Notes on a nanobody against a Micromonosporaceae transcriptional regulator

The starting design is a 116-residue nanobody modelled against a transcriptional regulator from Micromonosporaceae, possibly a single domain of it.

Starting nanobody: QVQLQESGGGLVQAGGSLRLSCVASGRSISTLTNVWFRQAPGKERKFVAAITRRKITYAESVKGRFTISRDNAKNTVHLQMNSLKPEDTAVYYCHSVDPSRGEQYWGKGTQVTVSS

Target: MAETLTALHGPTEGTVTLPRHLDWSGQAEYDLDRPARLASMYKVVLTEASTAEDLHTWLDADLLRRLWPTLWLPPQLRQRWEEAFPELAATRSNAA

Structure prediction before any mutation:
Amino acid sequence: MAETLTALHGPTEGTVTLPRHLDWSGQAEYDLDRPARLASMYKVVLTEASTAEDLHTWLDADLLRRLWPTLWLPPQLRQRWEEAFPELAATRSNAA
Amino acid sequence: QVQLQESGGGLVQAGGSLRLSCVASGRSISTLTNVWFRQAPGKERKFVAAITRRKITYAESVKGRFTISRDNAKNTVHLQMNSLKPEDTAVYYCHSVDPSRGEQYWGKGTQVTVSS
């Protein structure tokens, strides 16, 4: 789990290549200027991160807040993040 | 291949200041994410501060006391550490990430010791 959302210092634009421990697919390049690819990278990092530093290195706080309402995540993972960072839960308060 | 070399560590009394430097060679740092971490003895490595092309972030424990900056002309990243506390005692590591290549680089670290 990340220490705080302000510790997230990942890239926000351009082409990103994830390291192998996060993405084994052989298609680890993501063009962050394309919304579907940005969302895909975030799902991969959130689901595959093994350390706080994986999250800090590859995610950005503003992008995470923006994407959060629409990301398709396992319910237990989503719950853990929203418990740790209530501001993420707030991004979904009107989604019902 | 990027090589990183930290300097500027040492012994300082609580309340004092130190300025760490990390000189990169092999390529320009202007497109990299540059990060400082620290590791106290017997503890896990912790994030301190980062500078990207777009923004600067800090760990909550150092916000307001530490300032990260970089000098692209000298290919150097700095960490200005003010109001130092004994809890800041650690080995400080420079870290660089090339997001486009998925590559990461680490320096060898520099010791900072803050006495009370």

Numbering runs sequentially along each chain and follows no antibody scheme. All structures and effects here are computed, and none has been confirmed by experiment.

The binder's V35, F47, A50 and T52 gather around H9 in a target loop, while framework F37 rests on the target's helical E53. In CDR2, R53 and R54 form salt bridges with target E13, and K55 with target D60 and D62. In CDR3, V97 lies against target T57 and W58, P99 meets target P11, and P99, S100 and G102 hydrogen-bond through their backbones to T17 in a target strand. This design is the first lead.

1. Under Q104H, the predicted affinity drops sharply. The original CDR3 glutamine only grazes target W58, yet with histidine the binder cannot be placed reliably. So faint a contact does not explain the loss, and the starting design stays the current lead.

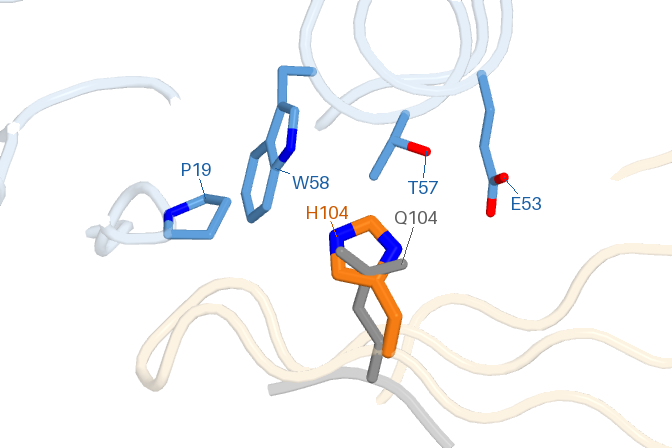
Q104H beside target P19, E53, T57 and W58, with the old side chain gray, the new one orange and target residues blue. Dashes in these pictures mark polar contacts in a single prediction; some don't hold up in repeat predictions, and the text doesn't count them.

2. Q104E makes little difference to predicted complex formation. The glutamate brushes target P19 and H21 as well as W58. Elsewhere, binder F47 gains a backbone hydrogen bond to target E3, and binder R53 loses its salt bridge to target E13. The current lead stands.

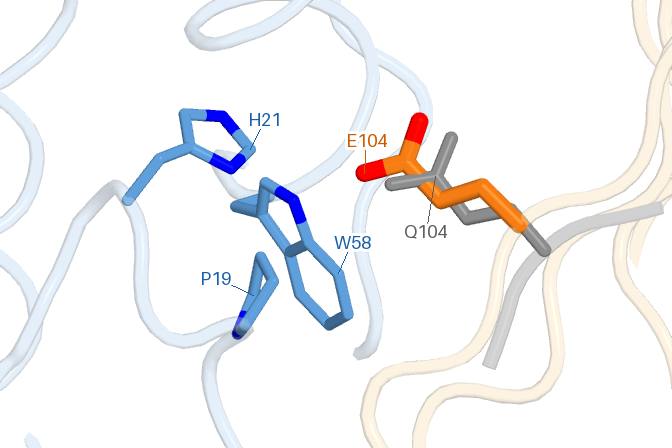
Q104E with target P19, H21 and W58.

3. H95R leaves modelled target engagement comparable to the current lead. The histidine at the base of CDR3 has no lasting contact, whereas arginine lies against target E53, forms a salt bridge with it and hydrogen-bonds to target T57. These additions bring no evident benefit, and the change is not kept.

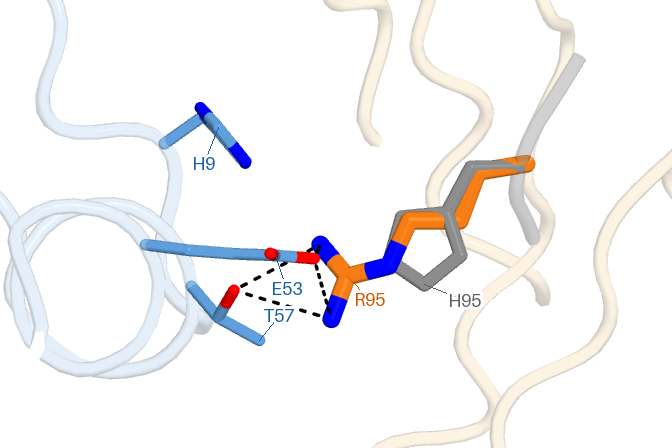
H95R with target H9, E53 and T57.

4. With P99I+Q104E in place, the binder is predicted to bind more tightly. I99 keeps the backbone bond to target T17 and extends its packing from P11 to V16 and W58. E104 sits near the like-charged target D54. Binder R53 and R54 lose their salt bridges to target E13, with R54 now contacting G10 and T12. Since Q104E alone is neutral, the wider hydrophobic contact of isoleucine is the likelier cause. Both changes enter the current lead.

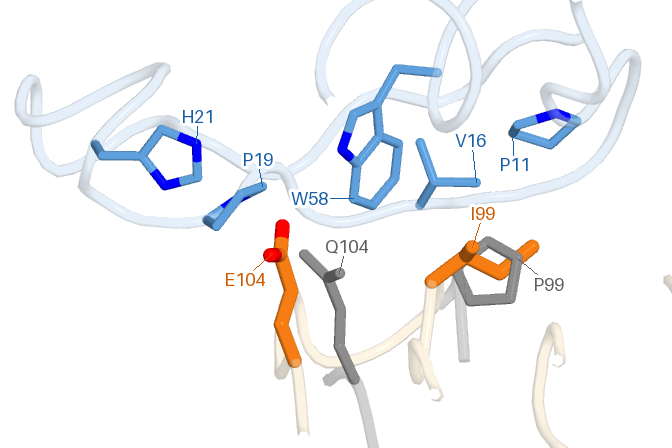
P99I+Q104E with target P11, V16, P19, H21 and W58.

5. Under R54E, the computed affinity moves upward. The CDR2 arginine touches and hydrogen-bonds to target T12 and also bonds to the G10 backbone. Glutamate packs against P11 and T12 and bonds to both the side chain and backbone of T12. This closer fit to the loop appears to outweigh having the negative target E13 nearby. The variant becomes the current lead.

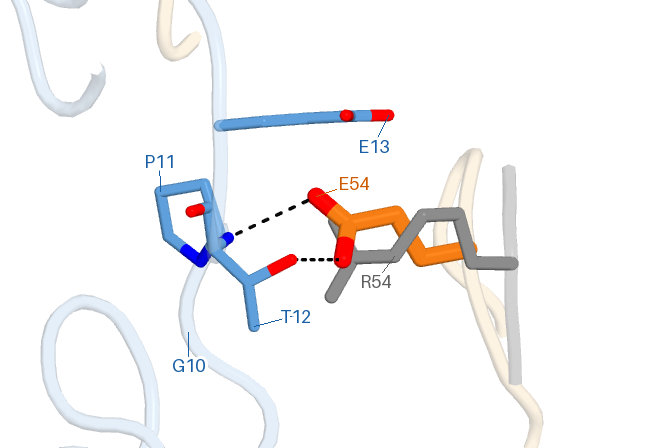
R54E with target G10, P11, T12 and E13.

6. The predicted consequence of T52H for complex formation is a loss. The CDR2 threonine rests on target H9, but histidine finds no stable partner, and binder E54 loses its hydrogen bonds to target T12. The larger ring may fit poorly and unsettle its neighbours. T52 stays.

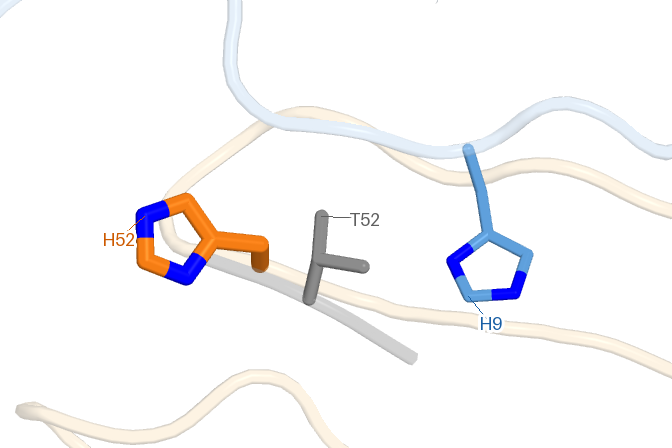
T52H with target H9.

7. T57K improves modelled target engagement over the current lead. The binder's threonine, in CDR2, only skims target T6 through H9. Lysine packs against H9, and binder K55 gains a hydrogen bond to the target G10 backbone. The longer side chain plausibly helps enclose the histidine ring. The change is carried forward.

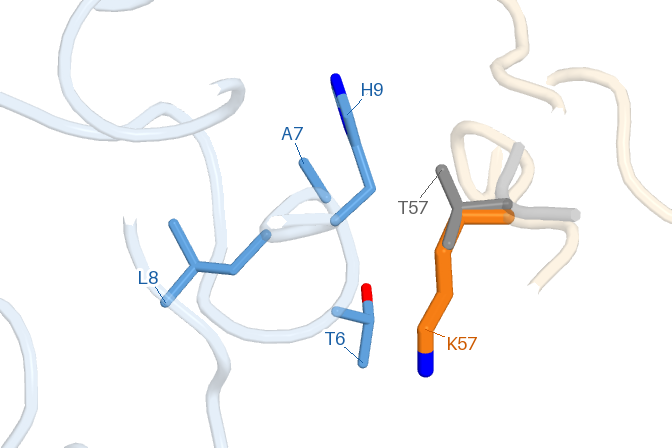
Binder T57K with target T6, A7, L8 and H9.

8. With S100R, the binder is expected to bind as before. Both residues hydrogen-bond to target T17 through the backbone, which may be why the side chain matters little. The bond that binder R53 makes to the target E13 backbone in the current lead disappears at no apparent cost. S100 is retained.

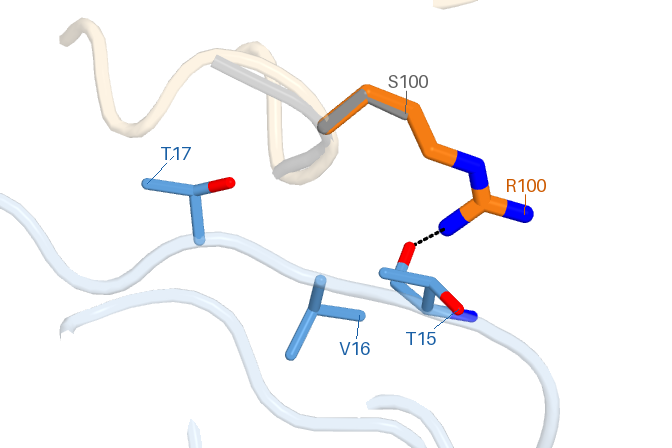
S100R with target T15, V16 and T17.

9. Under E54L, the predicted affinity moves downward. Leucine gives up the packing on target P11 and T12 and the hydrogen bonds to T12, leaving a glancing contact with E13. Binder R53 also loses its bond to that residue. Relieving the charge repulsion seems a poor trade for a polar side chain that holds the loop, and E54 stays.

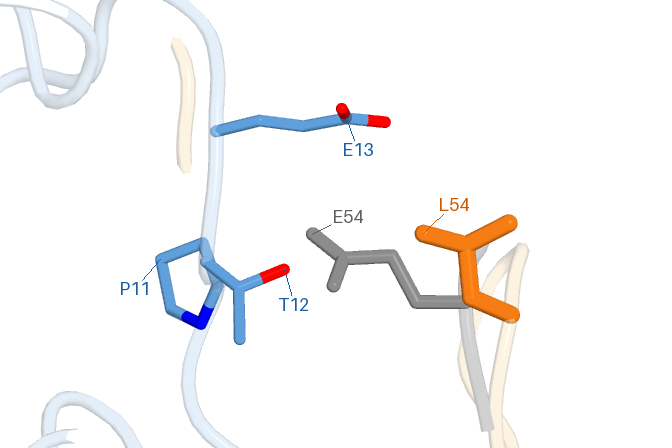
E54L with target P11, T12 and E13.

10. S100D+E104A has no clear consequence for computed complex formation. D100 keeps the backbone bond to target T17, while A104 removes the like-charge pairing with target D54 and makes no regular contact. Binder V97 leaves target W58, and R53 loses its bond to target E13. Neither replaced side chain looks essential, though opposing effects could cancel. The current lead is unchanged.

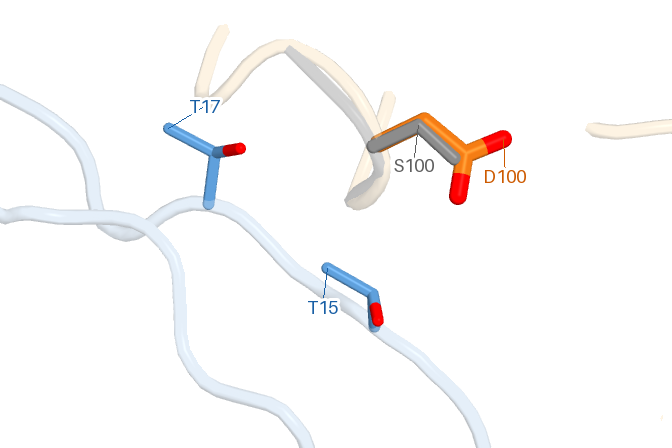
S100D with target T15 and T17.

11. R53N+S100R gives predicted engagement similar to the current lead. Binder N53 no longer reaches the target E13 backbone, while R100 keeps the bond to target T17 and adds one to the T15 backbone. These bonds may offset each other, or both may be minor. Neither change is kept.

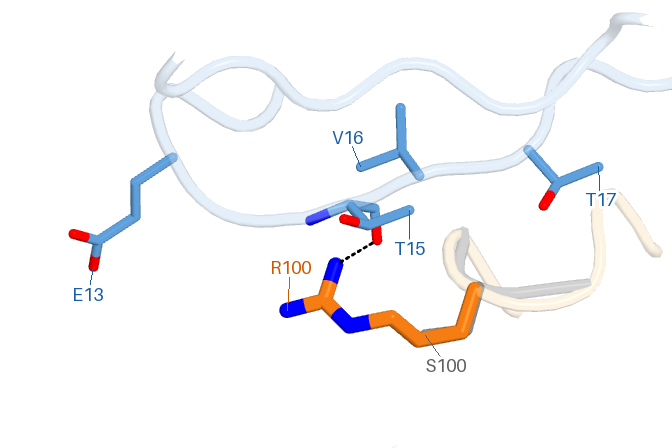
S100R with target E13, T15, V16 and T17.

12. Once T33N is introduced, modelled binding is much as before. Either residue at this CDR1 position only brushes target H9, suggesting a place at the edge of the interface. Binder V35 settles against H9, and R53 loses its bond to target E13. The current lead holds.

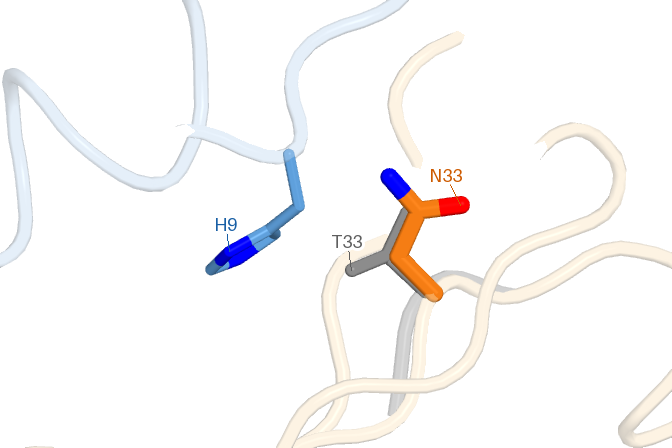
T33N with target H9.

13. Under I99P, the computed affinity falls steeply. Proline retains target P11, W58 and the backbone bond to T17, but misses V16. CDR2 loosens too: T52, R53 and E54 lose contacts with target H9, E13 and P11, respectively. This reversal isolates position 99 and suggests that reaching V16 helps seat the wider interface. I99 stays.

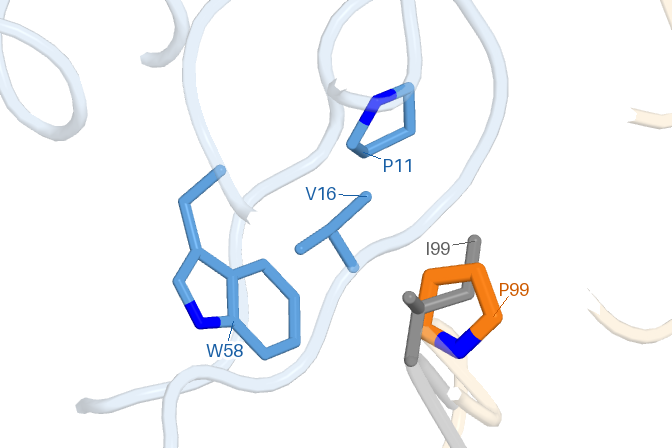
I99P with target P11, V16 and W58.

14. A50S+V97Y brings a large predicted loss in complex formation. In the current lead, A50 sits against target H9, and V97 against target T57 and W58. The variant has no dependable placement. Added polarity at 50 or crowding at 97 could be responsible, but the two cannot be separated, and both are dropped.

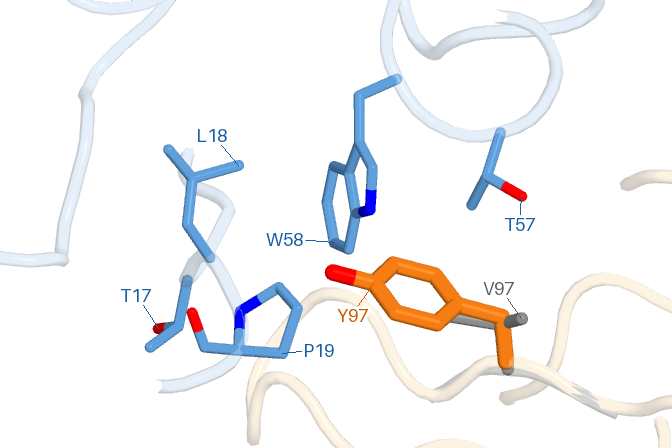
V97Y laid onto the earlier design's pose, with target T17, L18, P19, T57 and W58.

15. G102N greatly reduces modelled engagement. Asparagine lies against target T17, L18 and P19 but forfeits glycine's backbone-to-backbone bond with T17. Binder F47 also loses its bond to target E3, and V97 its packing on target T57. Glycine probably allows a close approach to the strand that side-chain contact cannot replace, and it is retained.

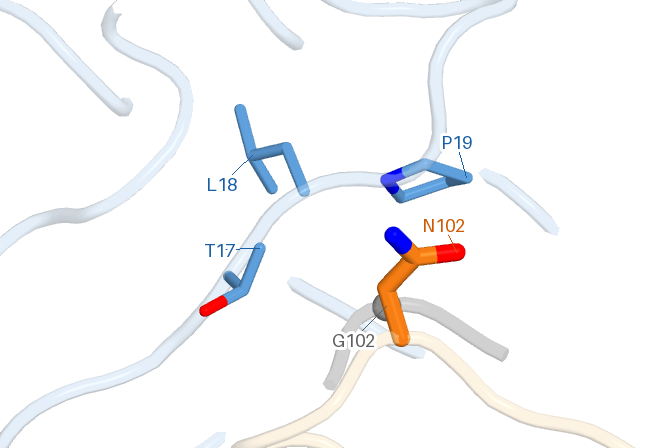
G102N with target T17, L18 and P19.

16. With A50Y, the binder is expected to bind far more loosely. Alanine fits directly against target H9, whereas the tyrosine variant yields no trustworthy arrangement of the complex. There is likely too little room here for an aromatic ring. A50 stays.

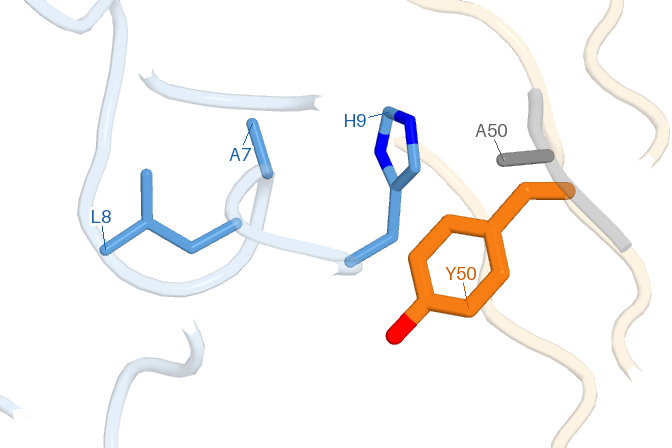
A50Y with target A7, L8 and H9.

17. Under R53Y+S100Q, the predicted affinity declines. Y53 only grazes target E13 where arginine bonds to its backbone, while Q100 keeps the bond to target T17 and adds one to the T15 backbone. A similar exchange is neutral in variant 11, so the accompanying loss of binder E54's packing on target P11 may matter. Neither change is isolated, and neither is kept.

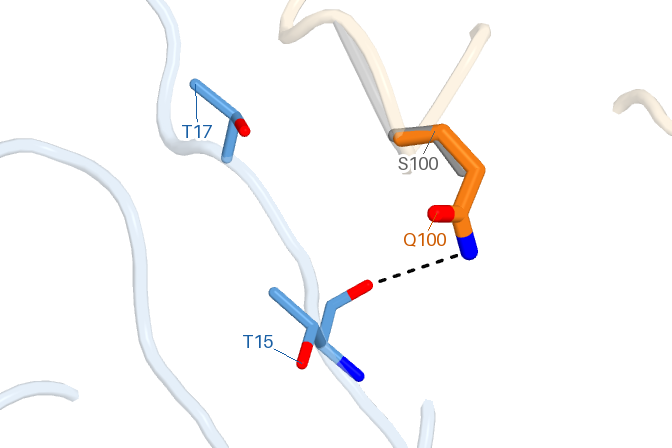
S100Q with target T15 and T17.

18. The computed consequence of V35E+E104D for complex formation is a large loss. Beforehand, V35 lightly touches target H9 and E104 lies near target D54; afterwards, the binder cannot be positioned with confidence. A charge in the largely nonpolar surroundings of H9 could be costly, but a role for D104 cannot be excluded. The current lead stands.

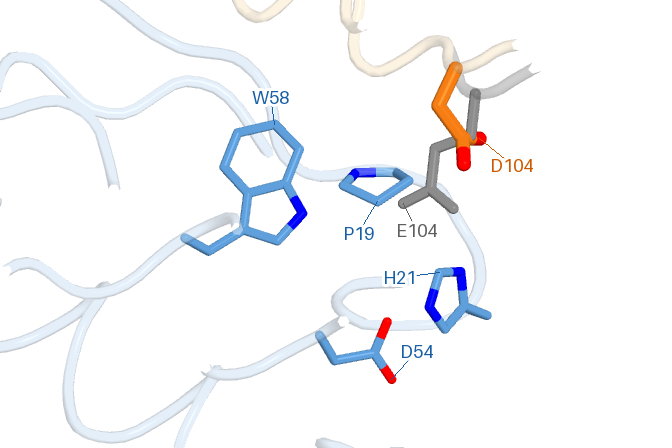
E104D with target P19, H21, D54 and W58.

The best design overall is variant 7, carrying R54E+T57K+P99I+Q104E. It is predicted to bind far better than the start, with moderate confidence in the modelled interface.

Final nanobody: QVQLQESGGGLVQAGGSLRLSCVASGRSISTLTNVWFRQAPGKERKFVAAITREKIKYAESVKGRFTISRDNAKNTVHLQMNSLKPEDTAVYYCHSVDISRGEEYWGKGTQVTVSS

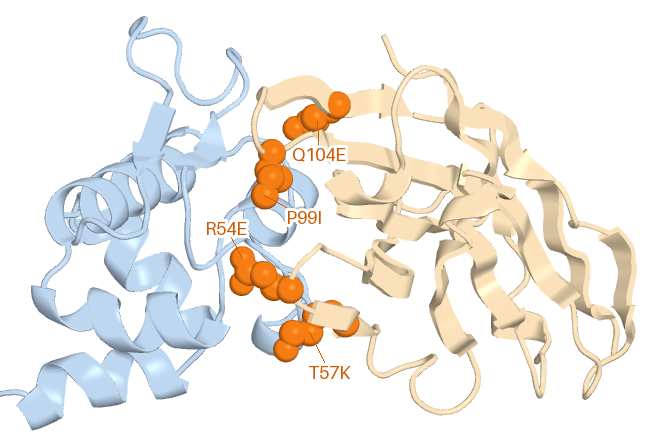
The final complex, with the target pale blue, the binder pale orange and the side chains of R54E+T57K+P99I+Q104E as orange spheres.

The predictions favor a binder that holds the target's H9 loop and T17 strand together. In CDR3, they favor isoleucine at 99, spanning target P11, V16 and W58, and glycine at 102 for backbone pairing with T17, with V97 resting on the target helix. Around target H9, they favor compact residues at binder 50 and 52 and a long lysine at 57, alongside F47 and K55. Binder position 54 does best with glutamate bonded to target T12, despite the like charge nearby. Salt bridges from binder R45 to target E53 and binder K55 to target D60 complete the modelled interface, though neither position is varied.

Binder positions 33, 53, 95 and 100 tolerate some changes without gain, and 104 accepts glutamate or, in a paired change, alanine, but fares badly with histidine. The changes to avoid are bulky rings at 50 or 52, leucine at 54, proline at 99, and a side chain at 102 that costs the backbone bond to target T17.